Engineer: The target is bacterial diaminobutyrate--2-oxoglutarate transaminase, possibly just one domain of it: MAAGLATLRFIKEQELPERARLLGERLQHRLDALADRQDCIGDVRGLGLMVGVEIVDGREQPDRLGHIPASPRLAAQIQQECLKCGLILEVGGRHSSVIRFLPPLIITEEQVDEIIDRFSEAVQAAREALSC

The starting binder is a nanobody, numbered sequentially along its chain: QVQLQESGGGLVQAGGSLRLSCAASGSISDAYLAGWYRQAPGKEREFVAAIKRYGITYYADSVKGRFTISRDNAKNTVYLQMNSLKPEDTAVYYCAVTDGGFSSETYWGQGTQVTVSS

In silico complex, binder last:
């Protein structure tokens, strides 16, 4: 009884759906800021803490439909560099070029910032590794 | 649903300048990419210039050094300054905005005519 009640109270008191929205917004904002410094980051998309980052070939101009071409090779390299620093991220999407973040619902703002710091380092390392 | 309206086109002598404006009906501050495309009669629409949310720019080789793209998020407006215009710049110029979010849709304006006389 006491453990079950405490779990229910934690869920209600933490407002978990709203936390997911607010923390996801923080994650997206940080990723948008990184995209401003890294031309290999295209669209950033999310719903709550489920956030996707498109990896593009920043050397290419936008096509006739207004999109910068996807870079699945760089996305795979970024995933490898993330793994080296303890980030386990999915790569998916139609062109295997979308990196997906799905952090736990109880994540803190500081942990969101740490994820982005490590991701930023991984992006830089991947670009150096592929000379792009 | 962003609606885009271009303005600033017209007839200009070769070597002249024009400034195109693209007014958006909603906020463009979240738009991942804003840009300009052009289509001459009998040709496919081609890329001219684009600007990412915080300032990274792209230019087609044919316009580098002559055209400058900018955006003013407070006015929800994207600009294209066109200098040293040539007859081959004659086209209908379209504003485009690619939003963030799940759709990654591109919204297009209706176009503004630019005619450069020799």
């Amino acid at each position: 009884m006491a453990a079950g009640l405490a779990t229910l109270r934690f869920i209600k008191e933490q407002e978990l759906p709203e936390r997911a929205r607010l923390l996801g917004e923080r994650l997206q904002h940080r990723l948008d800021a990184l995209a401003d410094r890294q031309d290999c980051i295209g669209d950033v998309r999310g719903l709550g803490l489920m956030v996707g980052v498109e990896i593009v070939d920043g050397r290419e101009q936008p096509d006739r439909l207004g999109h910068i071409p996807a870079s699945p090779r760089l996305a795979a390299q970024i995933q490898q560099e993330c793994l080296k620093c303890g980030l386990i991220l999915e790569v998916g999407g139609r062109h295997s070029s979308v990196i997906r973040f799905l952090p736990p619902l109880i994540i803190t703002e500081e942990q969101v910032d740490e994820i982005i710091d490590r991701f930023s380092e991984a992006v830089q390392a991947a670009r150096e590794a592929l000379s792009c | 649903q962003v609606q885009l309206q271009e303005s600033g086109g017209g007839l200009v002598q070769a070597g002249g300048s024009l400034r195109l404006s693209c007014a958006a009906s909603g906020s463009i501050s979240d738009a991942y990419l804003a840009g300009w495309y052009r289509q001459a009669p009998g040709k496919e629409r081609e890329f001219v210039a684009a600007i990412k949310r915080y300032g990274i720019t792209y230019y087609a080789d044919s316009v580098k050094g002559r055209f400058t793209i900018s955006r003013d998020n407070a006015k929800n407006t994207v600009y294209l300054q066109m200098n040293s215009l040539k007859p081959e710049d004659t086209a209908v110029y379209y504003c485009a905005v690619t939003d963030g979010g799940f759709s990654s849709e591109t919204y297009w304006g209706q176009g503004t005519q630019v005619t450069v006389s020799s």

Where does it sit?

Analyst: All structures and binding effects here are computed predictions, not laboratory measurements. The site spans a helix bearing target Asp32 and Asp36, a strand around Asp43, and a loop from Gln61 to Ile68. The binder's CDR2 meets the helix, CDR1 and CDR3 reach the strand, and framework residues help hold the loop.

Engineer: Is the CDR2 mutation K52R bad news for binding?

Analyst: No, the prediction is good news, and this variant becomes the parent sequence. Binder Lys52 hydrogen-bonds to the backbone of target Ala35, Gln38 and Ile41. Arginine bonds to the backbone of Asp39 and Ile41 and rests against Ile68. Its broad, flat guanidinium group probably suits this combination of bonding and packing.

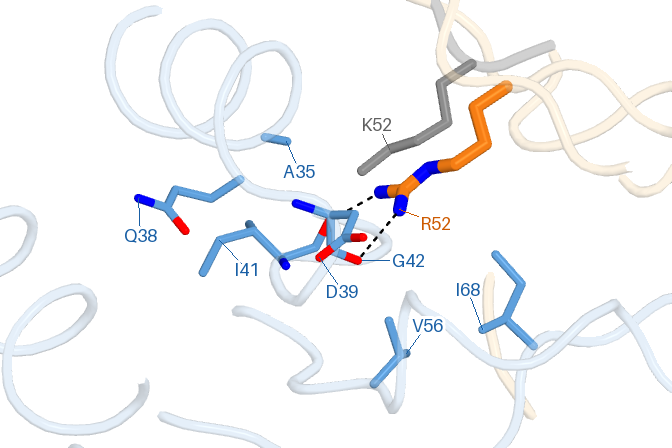
K52R near target Asp39, Ile41 and Ile68, with the old side chain gray, the new one orange and target residues blue. Throughout, dashed lines are the polar contacts of just the one model drawn; the description keeps to bonds found in a majority of the models.

Engineer: If a variant with Y32M, L33Q and S103W were built, would it beat the parent sequence?

Analyst: Probably not; it is predicted to fall far short. In CDR1, Tyr32 lies against target Gly42, Asp43 and Ile68, and Leu33 against Pro62 and Ile68, while CDR3's Ser103 only grazes the target. No reliable pose emerges, so disrupted CDR1 packing is just one possible cause.

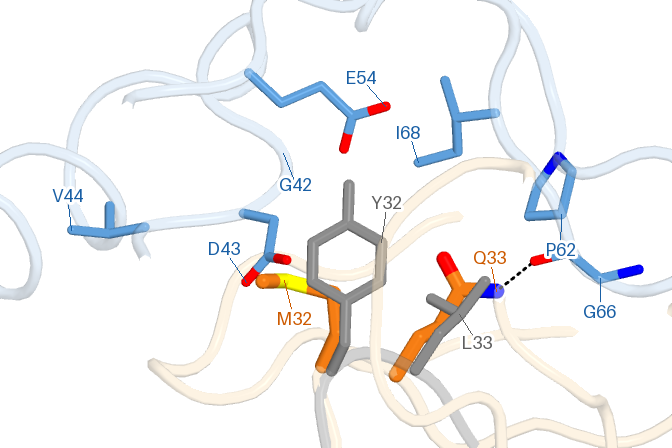
Y32M and L33Q with target Gly42, Asp43, Pro62 and Ile68.

Engineer: Do Y58R and G101R hurt binding?

Analyst: Yes, predicted binding suffers badly. Binder Tyr58 covers target Glu60, Pro62 and Ile68, and arginine trades that packing for a salt bridge to Asp39. In CDR3, Arg101 bonds to target Asp43 through its backbone, where glycine made only light contact. Losing the ring may outweigh these gains, though neither mutation is isolated.

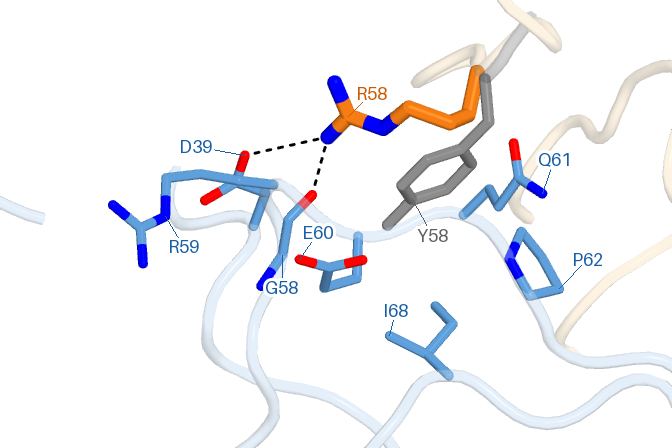
Y58R with target Asp39, Glu60, Pro62 and Ile68.

Engineer: Are L33S, Y54R and T106L bad news?

Analyst: Yes, very bad news in the prediction. They replace binder Leu33 on target Pro62 and Ile68, binder Tyr54 on Asp32 and Asp36, and binder Thr106, which bonds to the Leu65 backbone. The variant cannot be placed with confidence, leaving the culprit unclear.

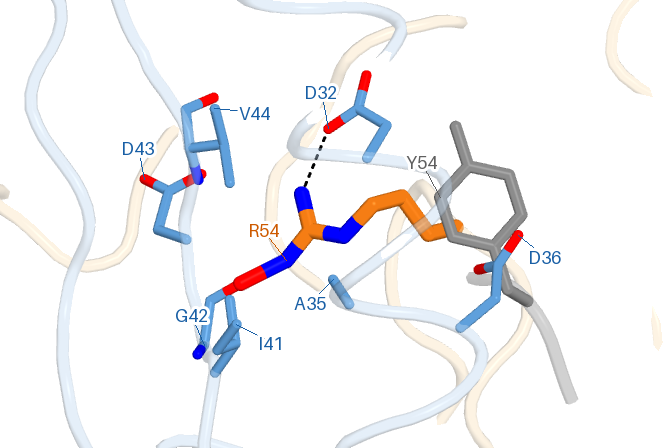
Y54R with target Asp32, Ala35 and Asp36.

Engineer: Would a variant carrying R52A, Y58I and S104L outdo the parent sequence?

Analyst: Probably not; its expected binding is far poorer. Alanine cannot make binder Arg52's side-chain hydrogen bonds, and isoleucine lacks Tyr58's flat ring. Leucine adds bulk where the binder's Ser104 backbone bonds to target His67. Any of these could matter, but there is no dependable pose to inspect.

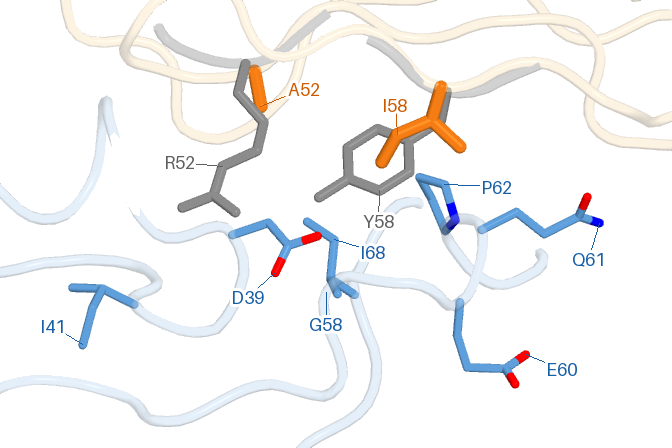
Y58I and R52A laid onto the parent's pose, near target Asp39, Ile41, Pro62 and Ile68.

Engineer: Do R53W, G101Y and T106A weaken binding?

Analyst: Yes, severely, as modelled. They remove the charge that pairs binder Arg53 with target Asp32 and the Thr106 hydroxyl beside target Leu65. They also put a large ring where binder Gly101 skims the target. Crowding is plausible, but the new arrangement is too uncertain to say.

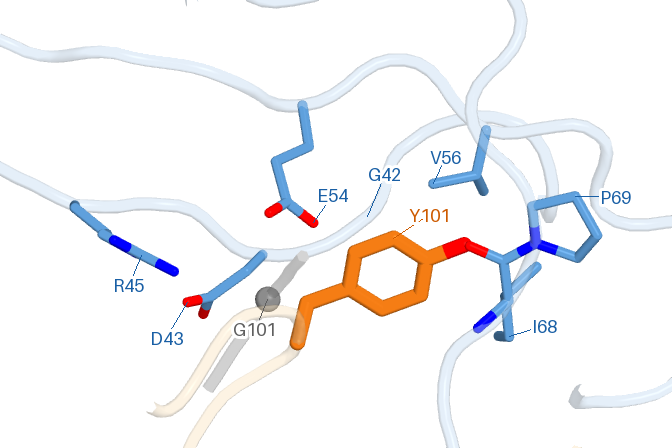
G101Y laid onto the parent's pose, near target Asp43, Arg45 and Glu54.

Engineer: Is the combination Y32S, R53N and T106S bad news?

Analyst: Yes, computed binding is far worse. Binder Ser32 keeps only Asp43 of tyrosine's three target partners, and Asn53 loses the salt bridge to target Asp32. Binder Ser106 retains the bond to the Leu65 backbone and adds one to His67, so the first two mutations look the likelier causes.

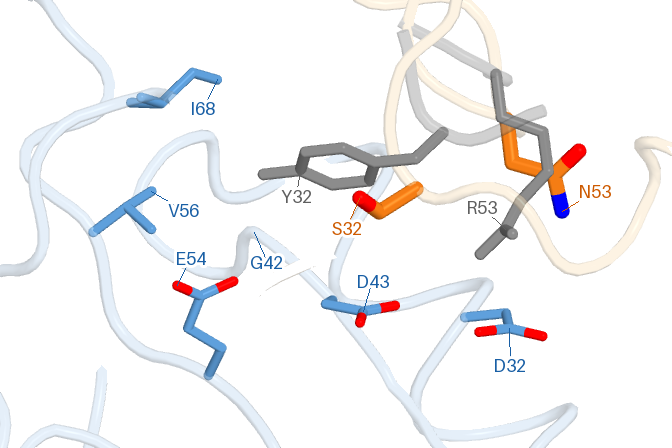
Y32S and R53N with target Asp32, Gly42, Asp43 and Ile68.

Engineer: Assuming I56V and S103R were built in, would that beat the parent sequence?

Analyst: Probably not; it is predicted to fall short. Binder Ile56 touches target Asp39, which the shorter valine no longer holds. Binder Ser103 brushes Arg45 and Arg94, whereas arginine finds no steady partner, perhaps because like charges repel. Nearby, the binder's Phe102 backbone loses a bond to target Glu54.

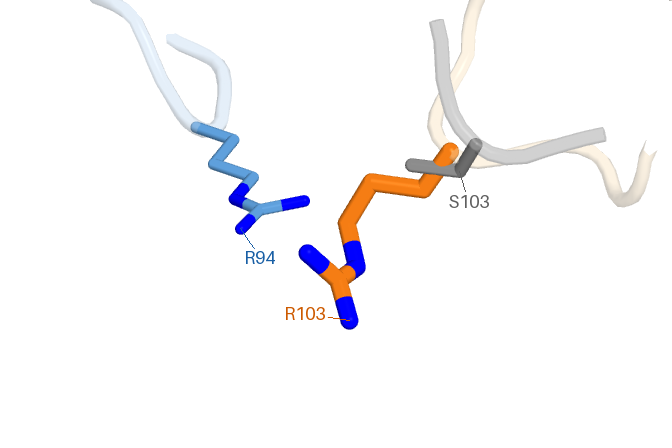
S103R with target Arg94.

Engineer: Does Y58W hurt binding?

Analyst: Yes, it lowers predicted binding. Like tyrosine, tryptophan bonds to the target's Gly58 backbone and lies against Pro62 and Ile68. It also touches Gln61 and exchanges packing on Glu60 for a bond to its backbone. These contacts do not explain the decline.

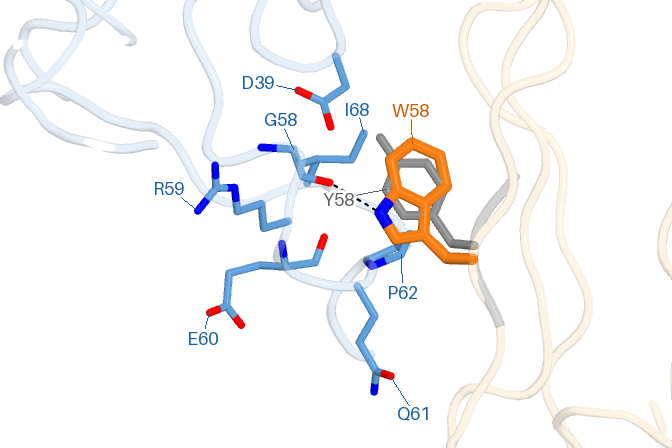
Y58W with target Gly58, Glu60, Gln61, Pro62 and Ile68.

Engineer: Are D30S, Y54N and E105D bad news for the binder?

Analyst: No, they are predicted to help, and all three join the parent sequence. Binder Tyr54 leans on target Asp32 and Asp36, while asparagine keeps the Asp36 contact and bonds to its backbone. Binder positions 30 and 105 have no steady contact before or after. A small polar residue may suit this acidic helix, but Y54N cannot take sole credit.

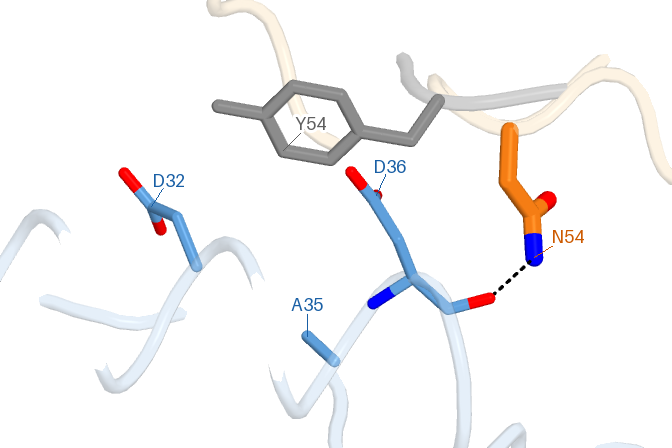
Y54N with target Asp32, Ala35 and Asp36.

Engineer: Would an A34M variant bind better than this parent sequence?

Analyst: Probably not; they come out about even in the prediction. Neither residue at this CDR1 position steadily touches the target. Contacts elsewhere shift both ways, and the parent sequence stays as it is.

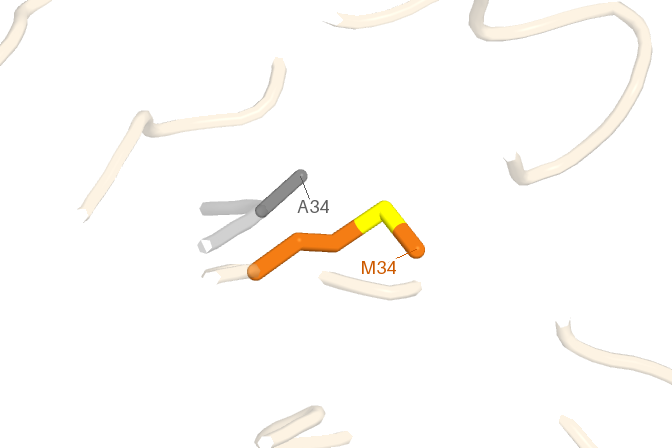
A34M, with no target residue close enough to be drawn.

Engineer: Do Y32K, L33F and G100E hurt binding?

Analyst: Yes, the predicted loss is large, with no trustworthy pose. Both CDR1 residues resting on target Ile68 change, and binder Gly100, which grazes target Asp43, acquires a negative charge. Disturbed packing and repulsion are both possible.

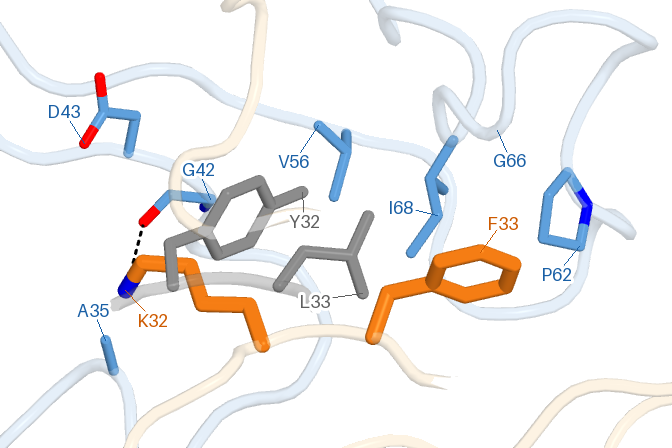
Y32K and L33F with target Gly42, Asp43, Pro62 and Ile68.

Engineer: Is A34M together with G100S bad news?

Analyst: No, it is good news for modelled binding, and both enter the parent sequence. Where glycine only skimmed the strand, binder Ser100 hydrogen-bonds to target Asp43. Binder Tyr32 also gains a bond to the Asp43 backbone, and Tyr37 to those of target Asp63 and Gly66. Since A34M alone changes little, G100S probably drives the gain, though the two could cooperate.

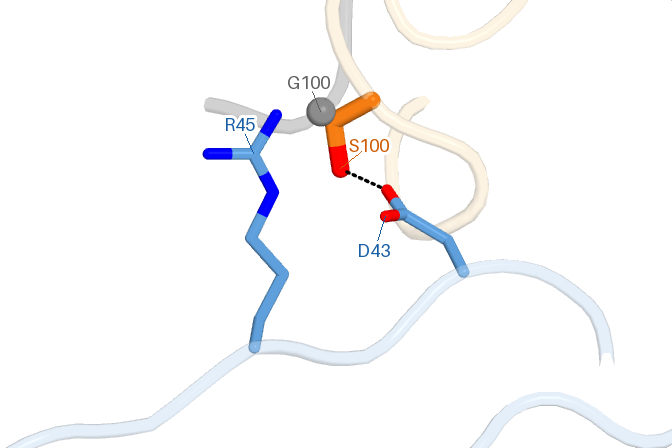
G100S near target Asp43 and Arg45, with the old binder laid onto the new pose.

Engineer: If T106Y were built, would it beat the parent sequence?

Analyst: Probably not; it is expected to fall far short. Binder Thr106 hydrogen-bonds to target His67 and the Leu65 backbone. Tyrosine merely rests against Leu65, presumably because its hydroxyl sits too far out to make either bond.

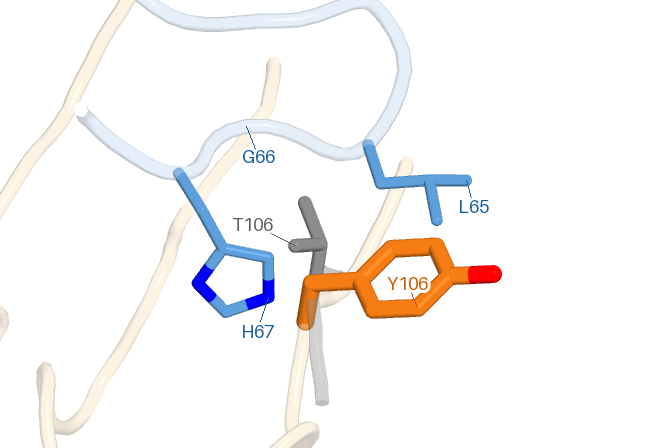
T106Y with target Leu65, Gly66 and His67.

Engineer: Does R52F hurt binding?

Analyst: Yes, predicted binding drops sharply. Binder Arg52 donates hydrogen bonds to the backbone of target Asp39 and Ile41 while touching Ile68. Phenylalanine yields no credible pose, and its side chain has no donor, which suggests that bulk alone is insufficient here.

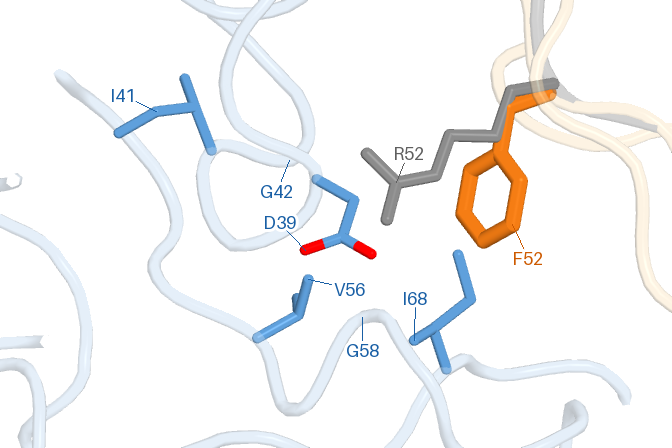
R52F laid onto the parent's pose, near target Asp39, Ile41 and Ile68.

Engineer: Is F102Q bad news?

Analyst: Yes, computed binding is weaker. Binder Phe102 spreads across the target's strands, touching Asp43, Val44, Arg45, Gly52, Val53, Glu54 and Val98. Glutamine only just reaches Val98, so this surface appears to prefer a broad hydrophobic ring.

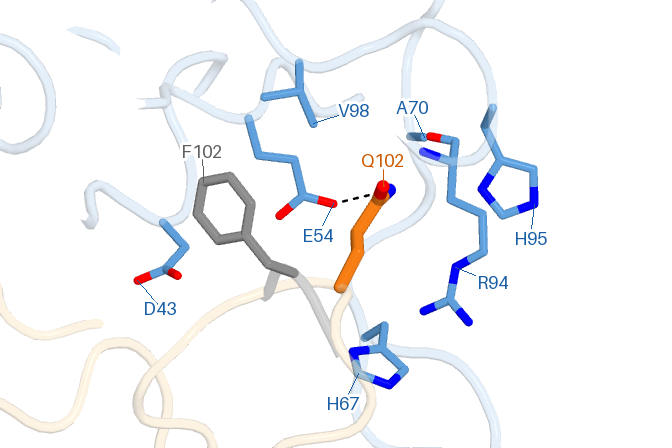
F102Q with target Asp43, Glu54 and Val98.

Engineer: Which design comes out best overall?

Analyst: The one carrying D30S, A34M, K52R, Y54N, G100S and E105D. It has a confidently modelled interface and is predicted to bind far better than the start: QVQLQESGGGLVQAGGSLRLSCAASGSISSAYLMGWYRQAPGKEREFVAAIRRNGITYYADSVKGRFTISRDNAKNTVYLQMNSLKPEDTAVYYCAVTDSGFSSDTYWGQGTQVTVSS

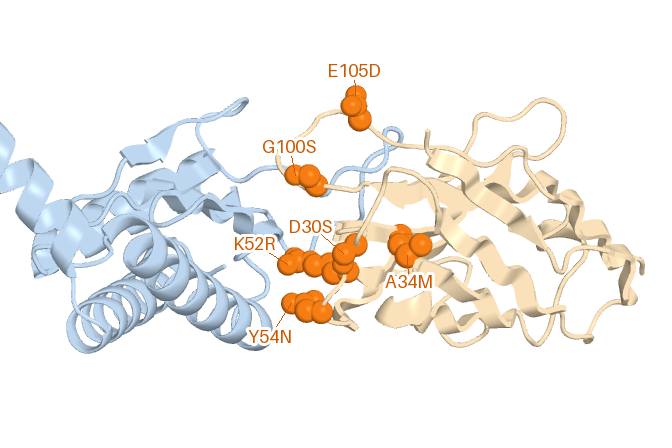
The final complex, with the target pale blue, the binder pale orange and side chains that differ from the start as orange spheres.

Engineer: What does this target want from a binder?

Analyst: The predictions favor well-placed hydrogen bonds, many to the target's backbone, supported by aromatic packing. Single mutations give the clearest evidence. They favor binder Arg52 for the backbone of target Asp39 and Ile41, binder Thr106 with its short-reach hydroxyl for Leu65 and His67, binder Tyr58 over Pro62 and Ile68, and binder Phe102 across the strands.

Combined mutations suggest, less firmly, small polar residues at binder positions 54 and 100, facing target Asp36 and Asp43. They also support keeping binder Tyr32 and Leu33 around target Ile68. Framework Tyr37, Phe47 and Trp108 hold the target's loop, though no variant tests them.

The predictions argue against phenylalanine at binder position 52, tryptophan at 58, glutamine at 102 and tyrosine at 106. Despite the site's acidic residues, they also give no support for trading the binder's packed rings for positive charges.